# A nanobody at the surface of a cupin domain

A histidine, able both to stack and to hydrogen-bond, sits in a loop of the target, a cupin type-2 domain-containing protein from Halobacteriales. Nearby strands carry arginines, a lysine and aliphatic side chains. The binder, a 125-residue nanobody, meets this surface mainly through its CDR2 and CDR3 loops. All structures here are computed, and each mutation's effect is judged from the modelled interface rather than measured.

Target sequence: MSDTEFPGTERADLDADGAGRTRLFGGEPKTIQLSLDAGESIPAHTHPGRDIVFYLRSGAVDLTLGDETLSLSPGEVVRFDGDQDISPAATADSEALLVLAESSE

Starting nanobody, the first baseline: DVQLVESGGGLVQPGGSLRLSCAASGFTFSDYTMGWFRQAPGKEREFIGAIDSDGSDAYYAVSEKGRFTISRDNSKNTLYLQMNSLRPEDTAVYYCAAAKDPLLPPMASTNYDYWGQGTLVTVSS

The predicted pose of the binder on its target:
Amino acid sequence: MSDTEFPGTERADLDADGAGRTRLFGGEPKTIQLSLDAGESIPAHTHPGRDIVFYLRSGAVDLTLGDETLSLSPGEVVRFDGDQDISPAATADSEALLVLAESSE
Amino acid sequence: DVQLVESGGGLVQPGGSLRLSCAASGFTFSDYTMGWFRQAPGKEREFIGAIDSDGSDAYYAVSEKGRFTISRDNSKNTLYLQMNSLRPEDTAVYYCAAAKDPLLPPMASTNYDYWGQGTLVTVSS
């Protein structure tokens, strides 16, 4: 397989890298593995200029977006605007994959 | 010897703007998430925002969104905080801080390895 078939291709193994918040690749779109123990949360914050895809791989996460809270089960994918109050909270040991893309608006 | 040195503080009128700088030395700046905190007299230190090591993503405490902008120039080992629409409530000592390989988004002061001495911002008419 030549370099011209897959230029700029990067791979990561989510099962090998699973502590805290881990950036998987060195570029755009920003791709993050998020591991939370049961009872952990990330305080409310914003990511201006981002569209965020949140995929819950395992566990259970209550995702607060502004004034609303979504209870996520494994396999669910949510896309939301980063320019709002964001706070994921794990109710079980959880693993998620996040993609932060530049907003197209 | 690690140093973080803030500058750009001073007296400014309400509605005004300031740009703070944080000059870093003694470590590999491009390996660190950089954050801004502030502490008003008699209050606990408060997270303002942070920017990841390559500058591609900045995130902010909800109370400060829209008025403050964090940027960095890795070629100059310098972190910036642009503050607009300043209010008397923004009066505080402003600190920059550095965290390497954070396990969670480093919003708590205990997540940061290195700290500056602070620069005073006073917003008063």
């Amino acid at each position: 397989m030549s370099d011209t078939e897959f230029p700029g291709t990067e791979r990561a193994d989510l099962d090998a890298d699973g502590a805290g918040r881990t950036r998987l690749f060195g570029g755009e779109p920003k791709t993050i593995q998020l591991s939370l123990d049961a009872g952990e949360s990330i305080p409310a914050h914003t990511h201006p200029g981002r569209d965020i895809v949140f995929y819950l791989r395992s566990g259970a996460v209550d995702l607060t977006l502004g004034d609303e809270t979504l209870s996520l089960s494994p396999g669910e994918v949510v896309r939301f605007d980063g320019d709002q109050d964001i706070s994921p909270a794990a109710t079980a040991d959880s693993e998620a994959l996040l993609v932060l893309a530049e907003s197209s608006e | 010897d690690v140093q973080l040195v803030e500058s750009g503080g001073g007296l400014v009128q309400p509605g005004g703007s300031l740009r703070l700088s944080c000059a870093a030395s003694g470590f590999t700046f491009s390996d660190y998430t950089m954050g801004w905190f502030r502490q008003a007299p008699g209050k606990e230190r408060e997270f303002i925002g942070a920017i990841d090591s390559d500058g591609s993503d900045a995130y902010y405490a909800v109370s400060e969104k829209g008025r403050f902008t964090i940027s960095r120039d890795n070629s100059k080992n310098t972190l910036y905080l642009q503050m607009n629409s300043l209010r008397p409530e923004d009066t505080a000592v402003y600190y920059c801080a550095a965290a390497k390989d954070p396990l969670l988004p480093p919003m708590a002061s205990t997540n940061y390895d290195y700290w500056g001495q602070g620069t005073l911002v006073t917003v008063s008419s």

## 1. Y59D

Binder Tyr59, in CDR2, rests against that histidine, target His47. Changing it to aspartate is predicted to destabilize the complex greatly. No reliable pose emerges, plausibly because a small carboxylate cannot replace the ring's packing surface.

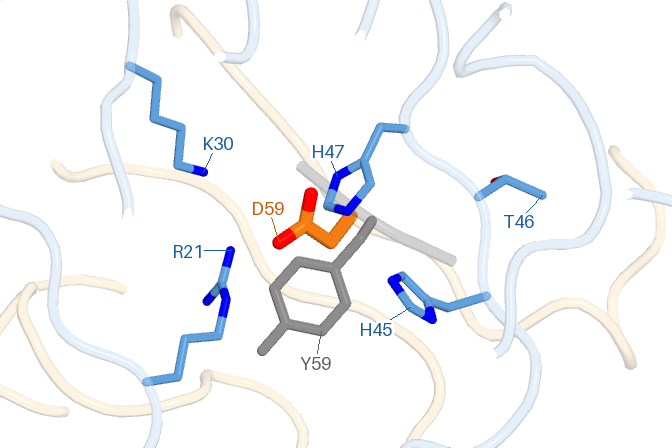
Y59D, with the old side chain gray, the new one orange and target residues, including His45, Thr46 and His47, blue. The close-ups each come from a single predicted structure, whose polar contacts are dashed; a bond that most other predictions lack is treated as absent in the text.

## 2. A58L + L103Q

Binder Ala58 in CDR2 grazes target Thr46, His47 and Pro48, while Leu103 in CDR3 shares a backbone hydrogen bond with target Arg21. Leucine and glutamine in their places are predicted to destabilize the complex. The pose is uncertain, and either added bulk or added polarity could be responsible.

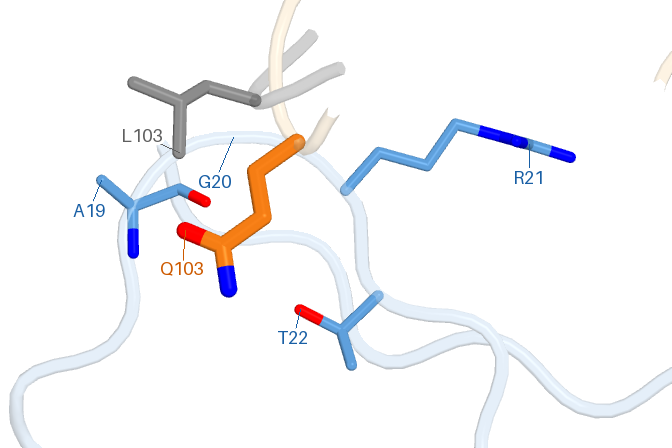
L103Q beside target Gly20, Arg21 and Thr22.

## 3. L103M + L104W

Two CDR3 leucines become methionine and tryptophan. Leu103 bonds to the backbone of target Arg21, which Leu104 only brushes. The pair is predicted to stabilize the complex greatly and becomes the baseline.

Met103 packs against Arg21, while Trp104 takes over the backbone bond and lies against target Arg21, Ile32, His47 and Leu98. CDR2 also adjusts: Asp54 replaces Asp57 in a salt bridge to target Lys30, and Ser56 trades its hydrogen bond with target Arg23 for Glu28 and Lys30. The indole probably covers a patch that leucine could not reach, although the two mutations share the credit.

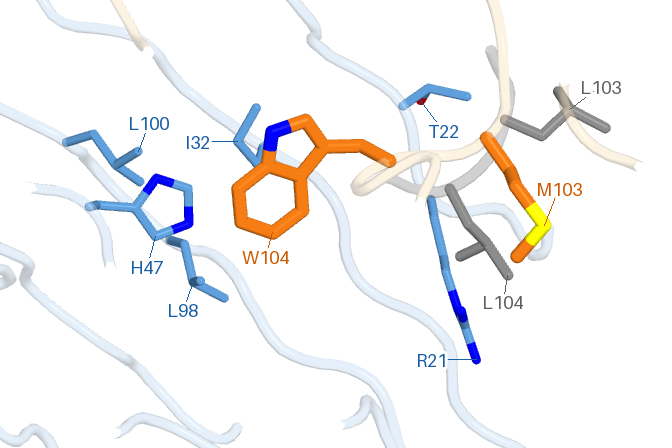
L103M + L104W near target Arg21, Ile32, His47 and Leu98, with the old binder laid onto the new pose.

## 4. P102R + S109E

In CDR3, Pro102 skims target Arg21, and Ser109 has no lasting partner. Introducing arginine and glutamate is predicted to destabilize the complex. Arg102 merely grazes target Thr22, Glu109 stays unengaged, and binder Trp104 adds packing against target Leu100. These contacts do not explain the loss.

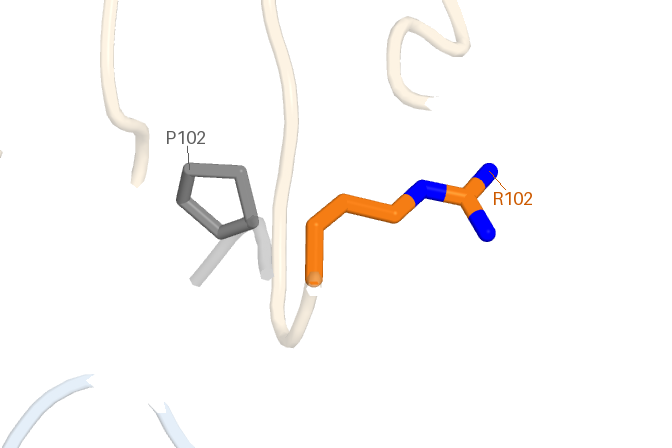
P102R, with no target residue near enough to draw.

## 5. M103K + M107T

Binder Met103 leans on target Arg21, and Met107 on target Pro43 and His45. With lysine and threonine in these CDR3 positions, the predicted destabilization is large. The mutant cannot be placed with confidence. Lysine may repel Arg21, and threonine may be too short to reach the target loop.

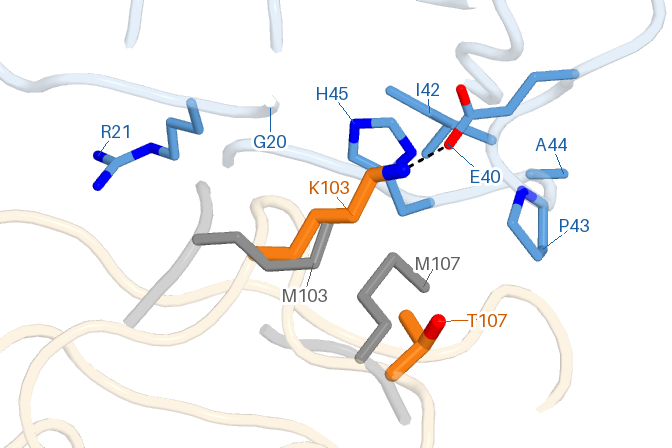
M103K + M107T with target Arg21, Pro43 and His45.

## 6. P105G

Pro105 of CDR3 packs against target Ile42. Glycine here is predicted to destabilize the complex severely, leaving no dependable pose. Proline probably supplies both a nonpolar contact and a restraint on the loop, and glycine offers neither.

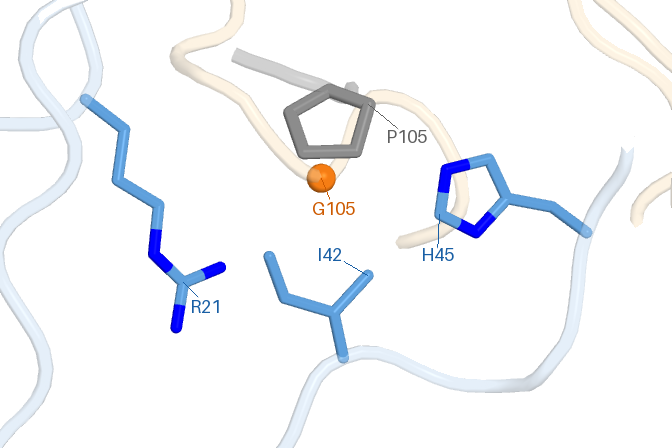
P105G laid onto the baseline pose, near target Arg21, Ile42 and His45.

## 7. M103H + P105G

This mutant pairs the same glycine with a histidine, replacing the binder side chains that rest on target Ile42 and Arg21. Strong destabilization is again predicted, and the pose is unresolved. Since P105G alone has such an effect, little can be learned about His103.

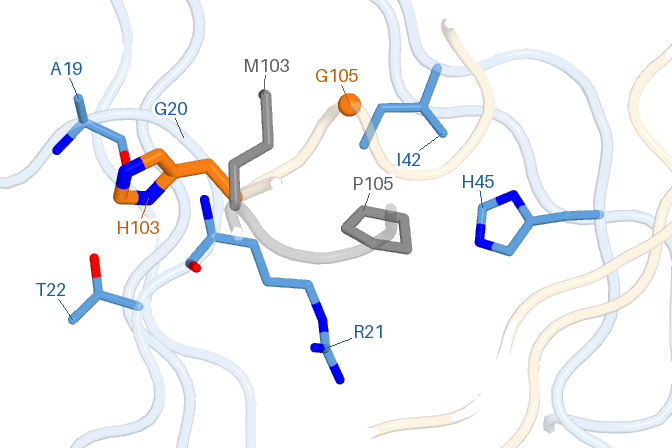
M103H + P105G near target Arg21, Ile42 and His45.

## 8. S56H + D57Q

In CDR2, Ser56 hydrogen-bonds to target Glu28, Lys30 and Arg50. Binder Asp57 packs against Lys30, bonds to His47 and forms a salt bridge with Arg50. Substituting histidine and glutamine is predicted to destabilize the complex greatly. No trustworthy pose results, but crowding and the lost negative charge could both disrupt this polar network.

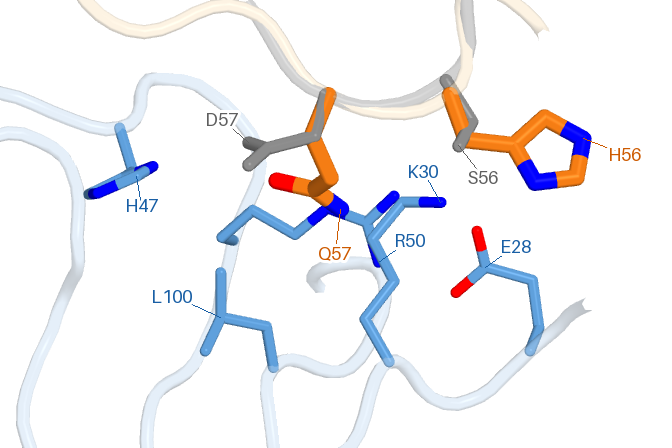
S56H + D57Q laid onto the baseline pose, among target Glu28, Lys30, His47 and Arg50.

## 9. D52A + A58L

Asp52 of CDR2 forms salt bridges with target Arg23 and Lys30, while Ala58 lightly touches the target's His47 loop. Alanine and leucine at these sites bring a large predicted destabilization, with no settled pose. Losing the salt bridges is a likely cause, though A58L also appears in the unfavorable mutant 2.

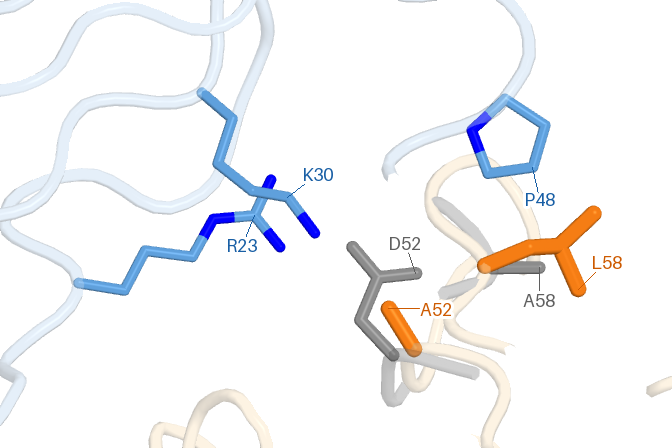
D52A + A58L with target Arg23, Lys30 and Pro48.

## 10. M103G + W104Y

Glycine replaces binder Met103, which lies on target Arg21, and tyrosine replaces Trp104, which spans target Arg21, Ile32, His47 and Leu98. The combination is predicted to destabilize the complex. Gly103 makes no steady contact. Tyr104 keeps Ile32 and His47, hydrogen-bonding to the latter, but loses Arg21 and Leu98. The smaller ring seems only a partial substitute.

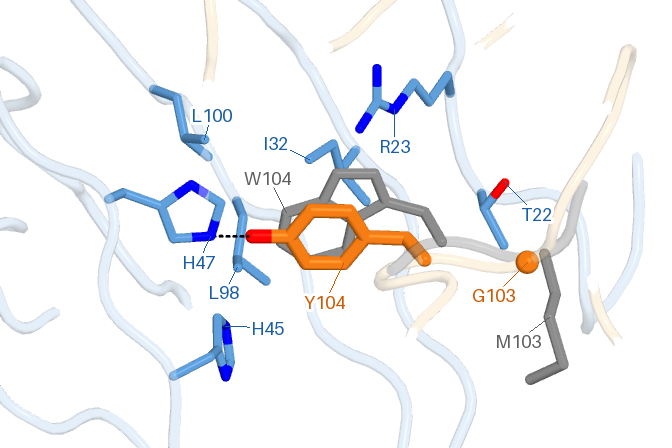
M103G + W104Y with target Ile32, His47 and Leu98.

## 11. S56W + D57Q

Binder Ser56 and Asp57, which together engage target Glu28, Lys30, His47 and Arg50, now become tryptophan and glutamine. The prediction is a sharply destabilized complex with no clear pose. An indole may not fit here, but mutant 8 shares D57Q, so losing the aspartate could explain both results.

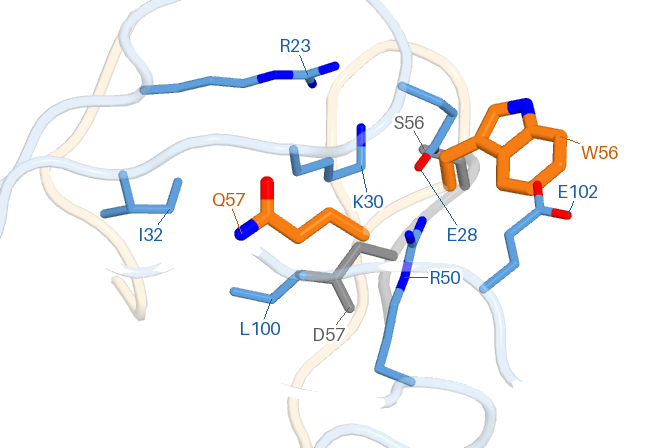
S56W + D57Q laid onto the baseline pose, near target Glu28, Lys30 and Arg50.

## 12. D54Y + S56I

In CDR2, Asp54 pairs with target Arg23 and Lys30, alongside the hydrogen bonds of Ser56. Exchanging them for tyrosine and isoleucine is predicted to destabilize the complex.

Tyr54 lies against target Arg23, Gly26 and Gly27, and Ile56 against Glu28. Binder Asp57 switches its salt bridge from target Arg50 to Lys30, and binder Asp52 approaches the like-charged Glu28. Packing apparently does not repay the lost polar bonds.

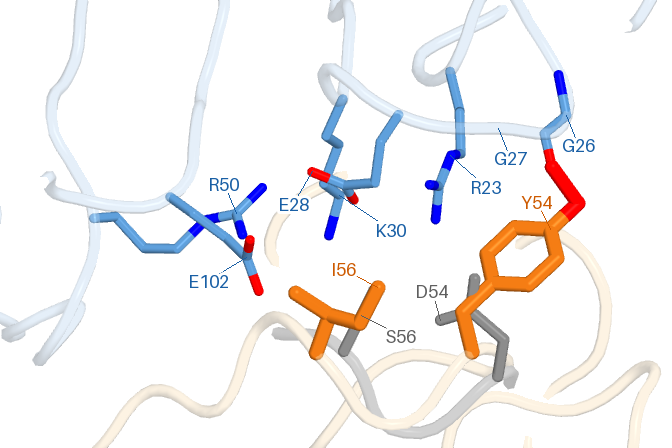
D54Y + S56I with target Arg23, Gly26, Gly27, Glu28 and Lys30.

## 13. P102R + M103H

Binder Pro102 brushes target Arg21, and Met103 packs against it. Arginine and histidine here are predicted to stabilize the complex, and this mutant becomes the baseline.

Both new residues only graze Arg21, with His103 also skimming target Glu40. Elsewhere, binder Ser53 gains a hydrogen bond to target Arg23, Tyr59 gains packing on target His45, and Trp104 loses its backbone bond. The benefit may therefore come from an adjustment of the whole interface. The result also suggests that S109E and P105G were the liabilities in mutants 4 and 7.

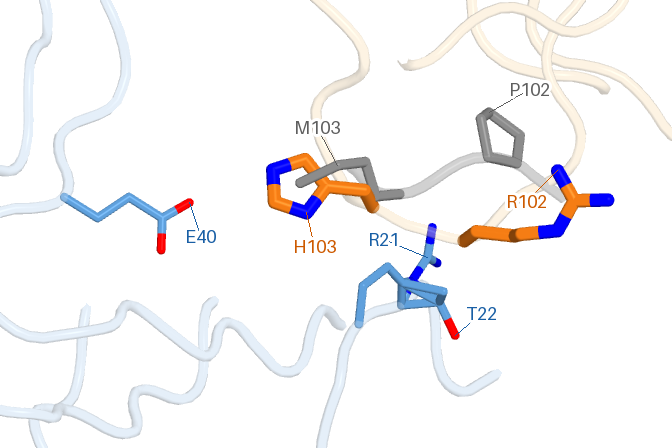
P102R + M103H near target Arg21, Thr22 and Glu40.

## 14. N111D

Asn111 in CDR3 has no persistent contact with the target. Aspartate, similar in shape but charged, is predicted to stabilize the complex and joins the baseline.

Asp111 is also unengaged, yet binder His103 now hydrogen-bonds to target Arg21, and Trp104 regains its backbone bond to that residue and adds another. The effect appears indirect, perhaps through loop conformation or long-range attraction to the basic site.

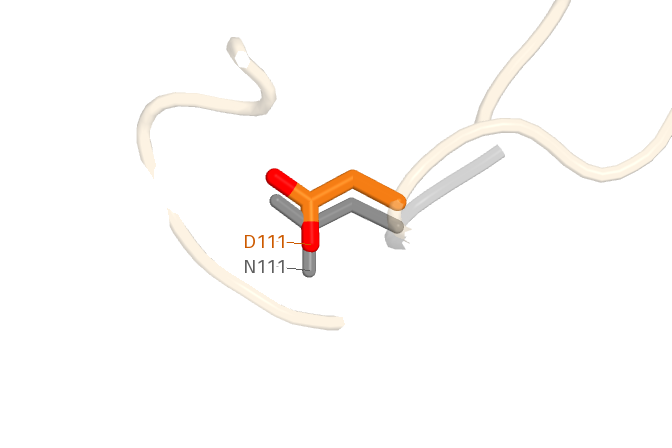
N111D, with no target residue within drawing distance.

## 15. H103L + W104S

Binder His103 and Trp104 both bond to target Arg21, and the indole covers target Ile32, His47, Leu98 and Leu100. Mutation to leucine and serine is predicted to destabilize the complex greatly. Leu103 takes the backbone bond, as in the starting design, while Ser104 scarcely reaches target Arg21 and Leu34. Loss of the aromatic packing is the likeliest cause.

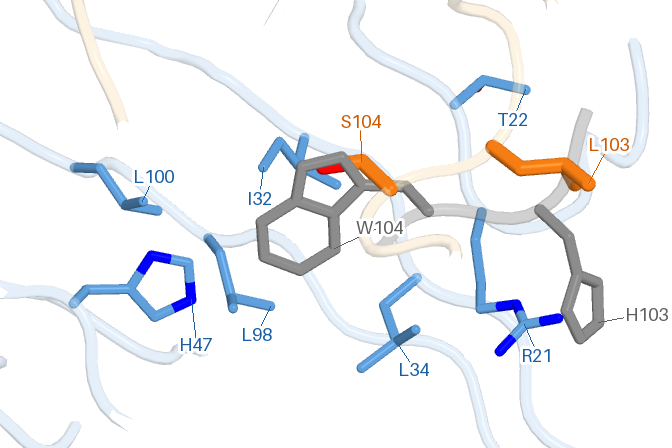
H103L + W104S with target Arg21, Ile32, Leu34, His47 and Leu98.

## 16. S53W + D57E

In the baseline's CDR2, Ser53 now only brushes target Arg23, and Asp57 hydrogen-bonds to target His47. Tryptophan and glutamate give a large predicted destabilization.

Trp53 makes little contact. Glu57 keeps the hydrogen bond, packs against target His47 and Arg50 and forms a salt bridge with Lys30, while binder Ser56 loses a bond to Arg50. Binder Asp54 even escapes a close approach to target Glu28. The contacts do not account for so large a loss, though the added bulk may strain the loop.

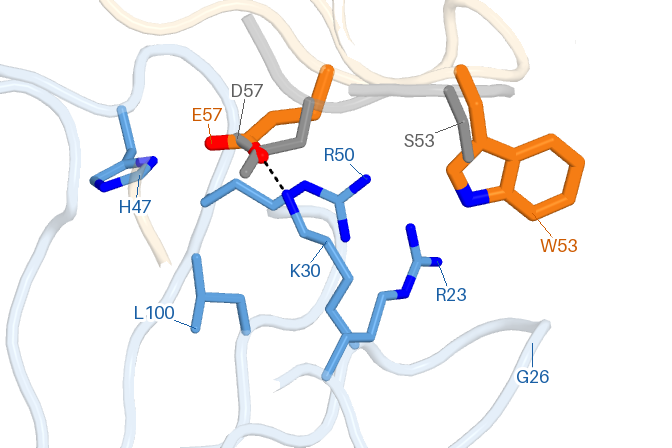
S53W + D57E with target Arg23, Lys30, His47 and Arg50.

## What this target wants

The best design is mutant 14, carrying P102R + L103H + L104W + N111D relative to the start. Its interface is modelled with confidence, and its complex is predicted to be far more stable than the original.

Final sequence: DVQLVESGGGLVQPGGSLRLSCAASGFTFSDYTMGWFRQAPGKEREFIGAIDSDGSDAYYAVSEKGRFTISRDNSKNTLYLQMNSLRPEDTAVYYCAAAKDRHWPPMASTDYDYWGQGTLVTVSS

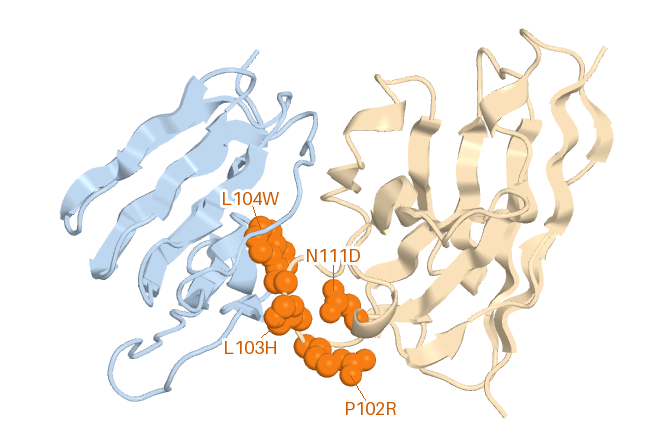
The final complex, with the target pale blue, the binder pale orange and side chains that differ from the start as orange spheres.

In CDR3, the predictions favor a large aromatic residue at 104, with tryptophan covering target Ile32, His47, Leu98 and Leu100 while its backbone holds Arg21. His103 adds a bond to Arg21, Pro105 rests on target Ile42, and Met107 on target Pro43 and His45. Aspartate at 111 is favored without direct contact.

In CDR2, they favor short acidic and polar side chains: Asp52 and Asp54 against target Arg23 and Lys30, Ser56 among target Glu28, Lys30 and Arg50, and Asp57 at target His47. Tyr59 supplies a ring against both target histidines. Framework Tyr60 and Val62 extend the interface but remain untested.

The predictions most clearly disfavor aspartate at 59 and glycine at 105, each tested alone. Paired mutations also argue against shrinking residues 104 or 107, removing the CDR2 carboxylates, or filling that loop with bulkier side chains.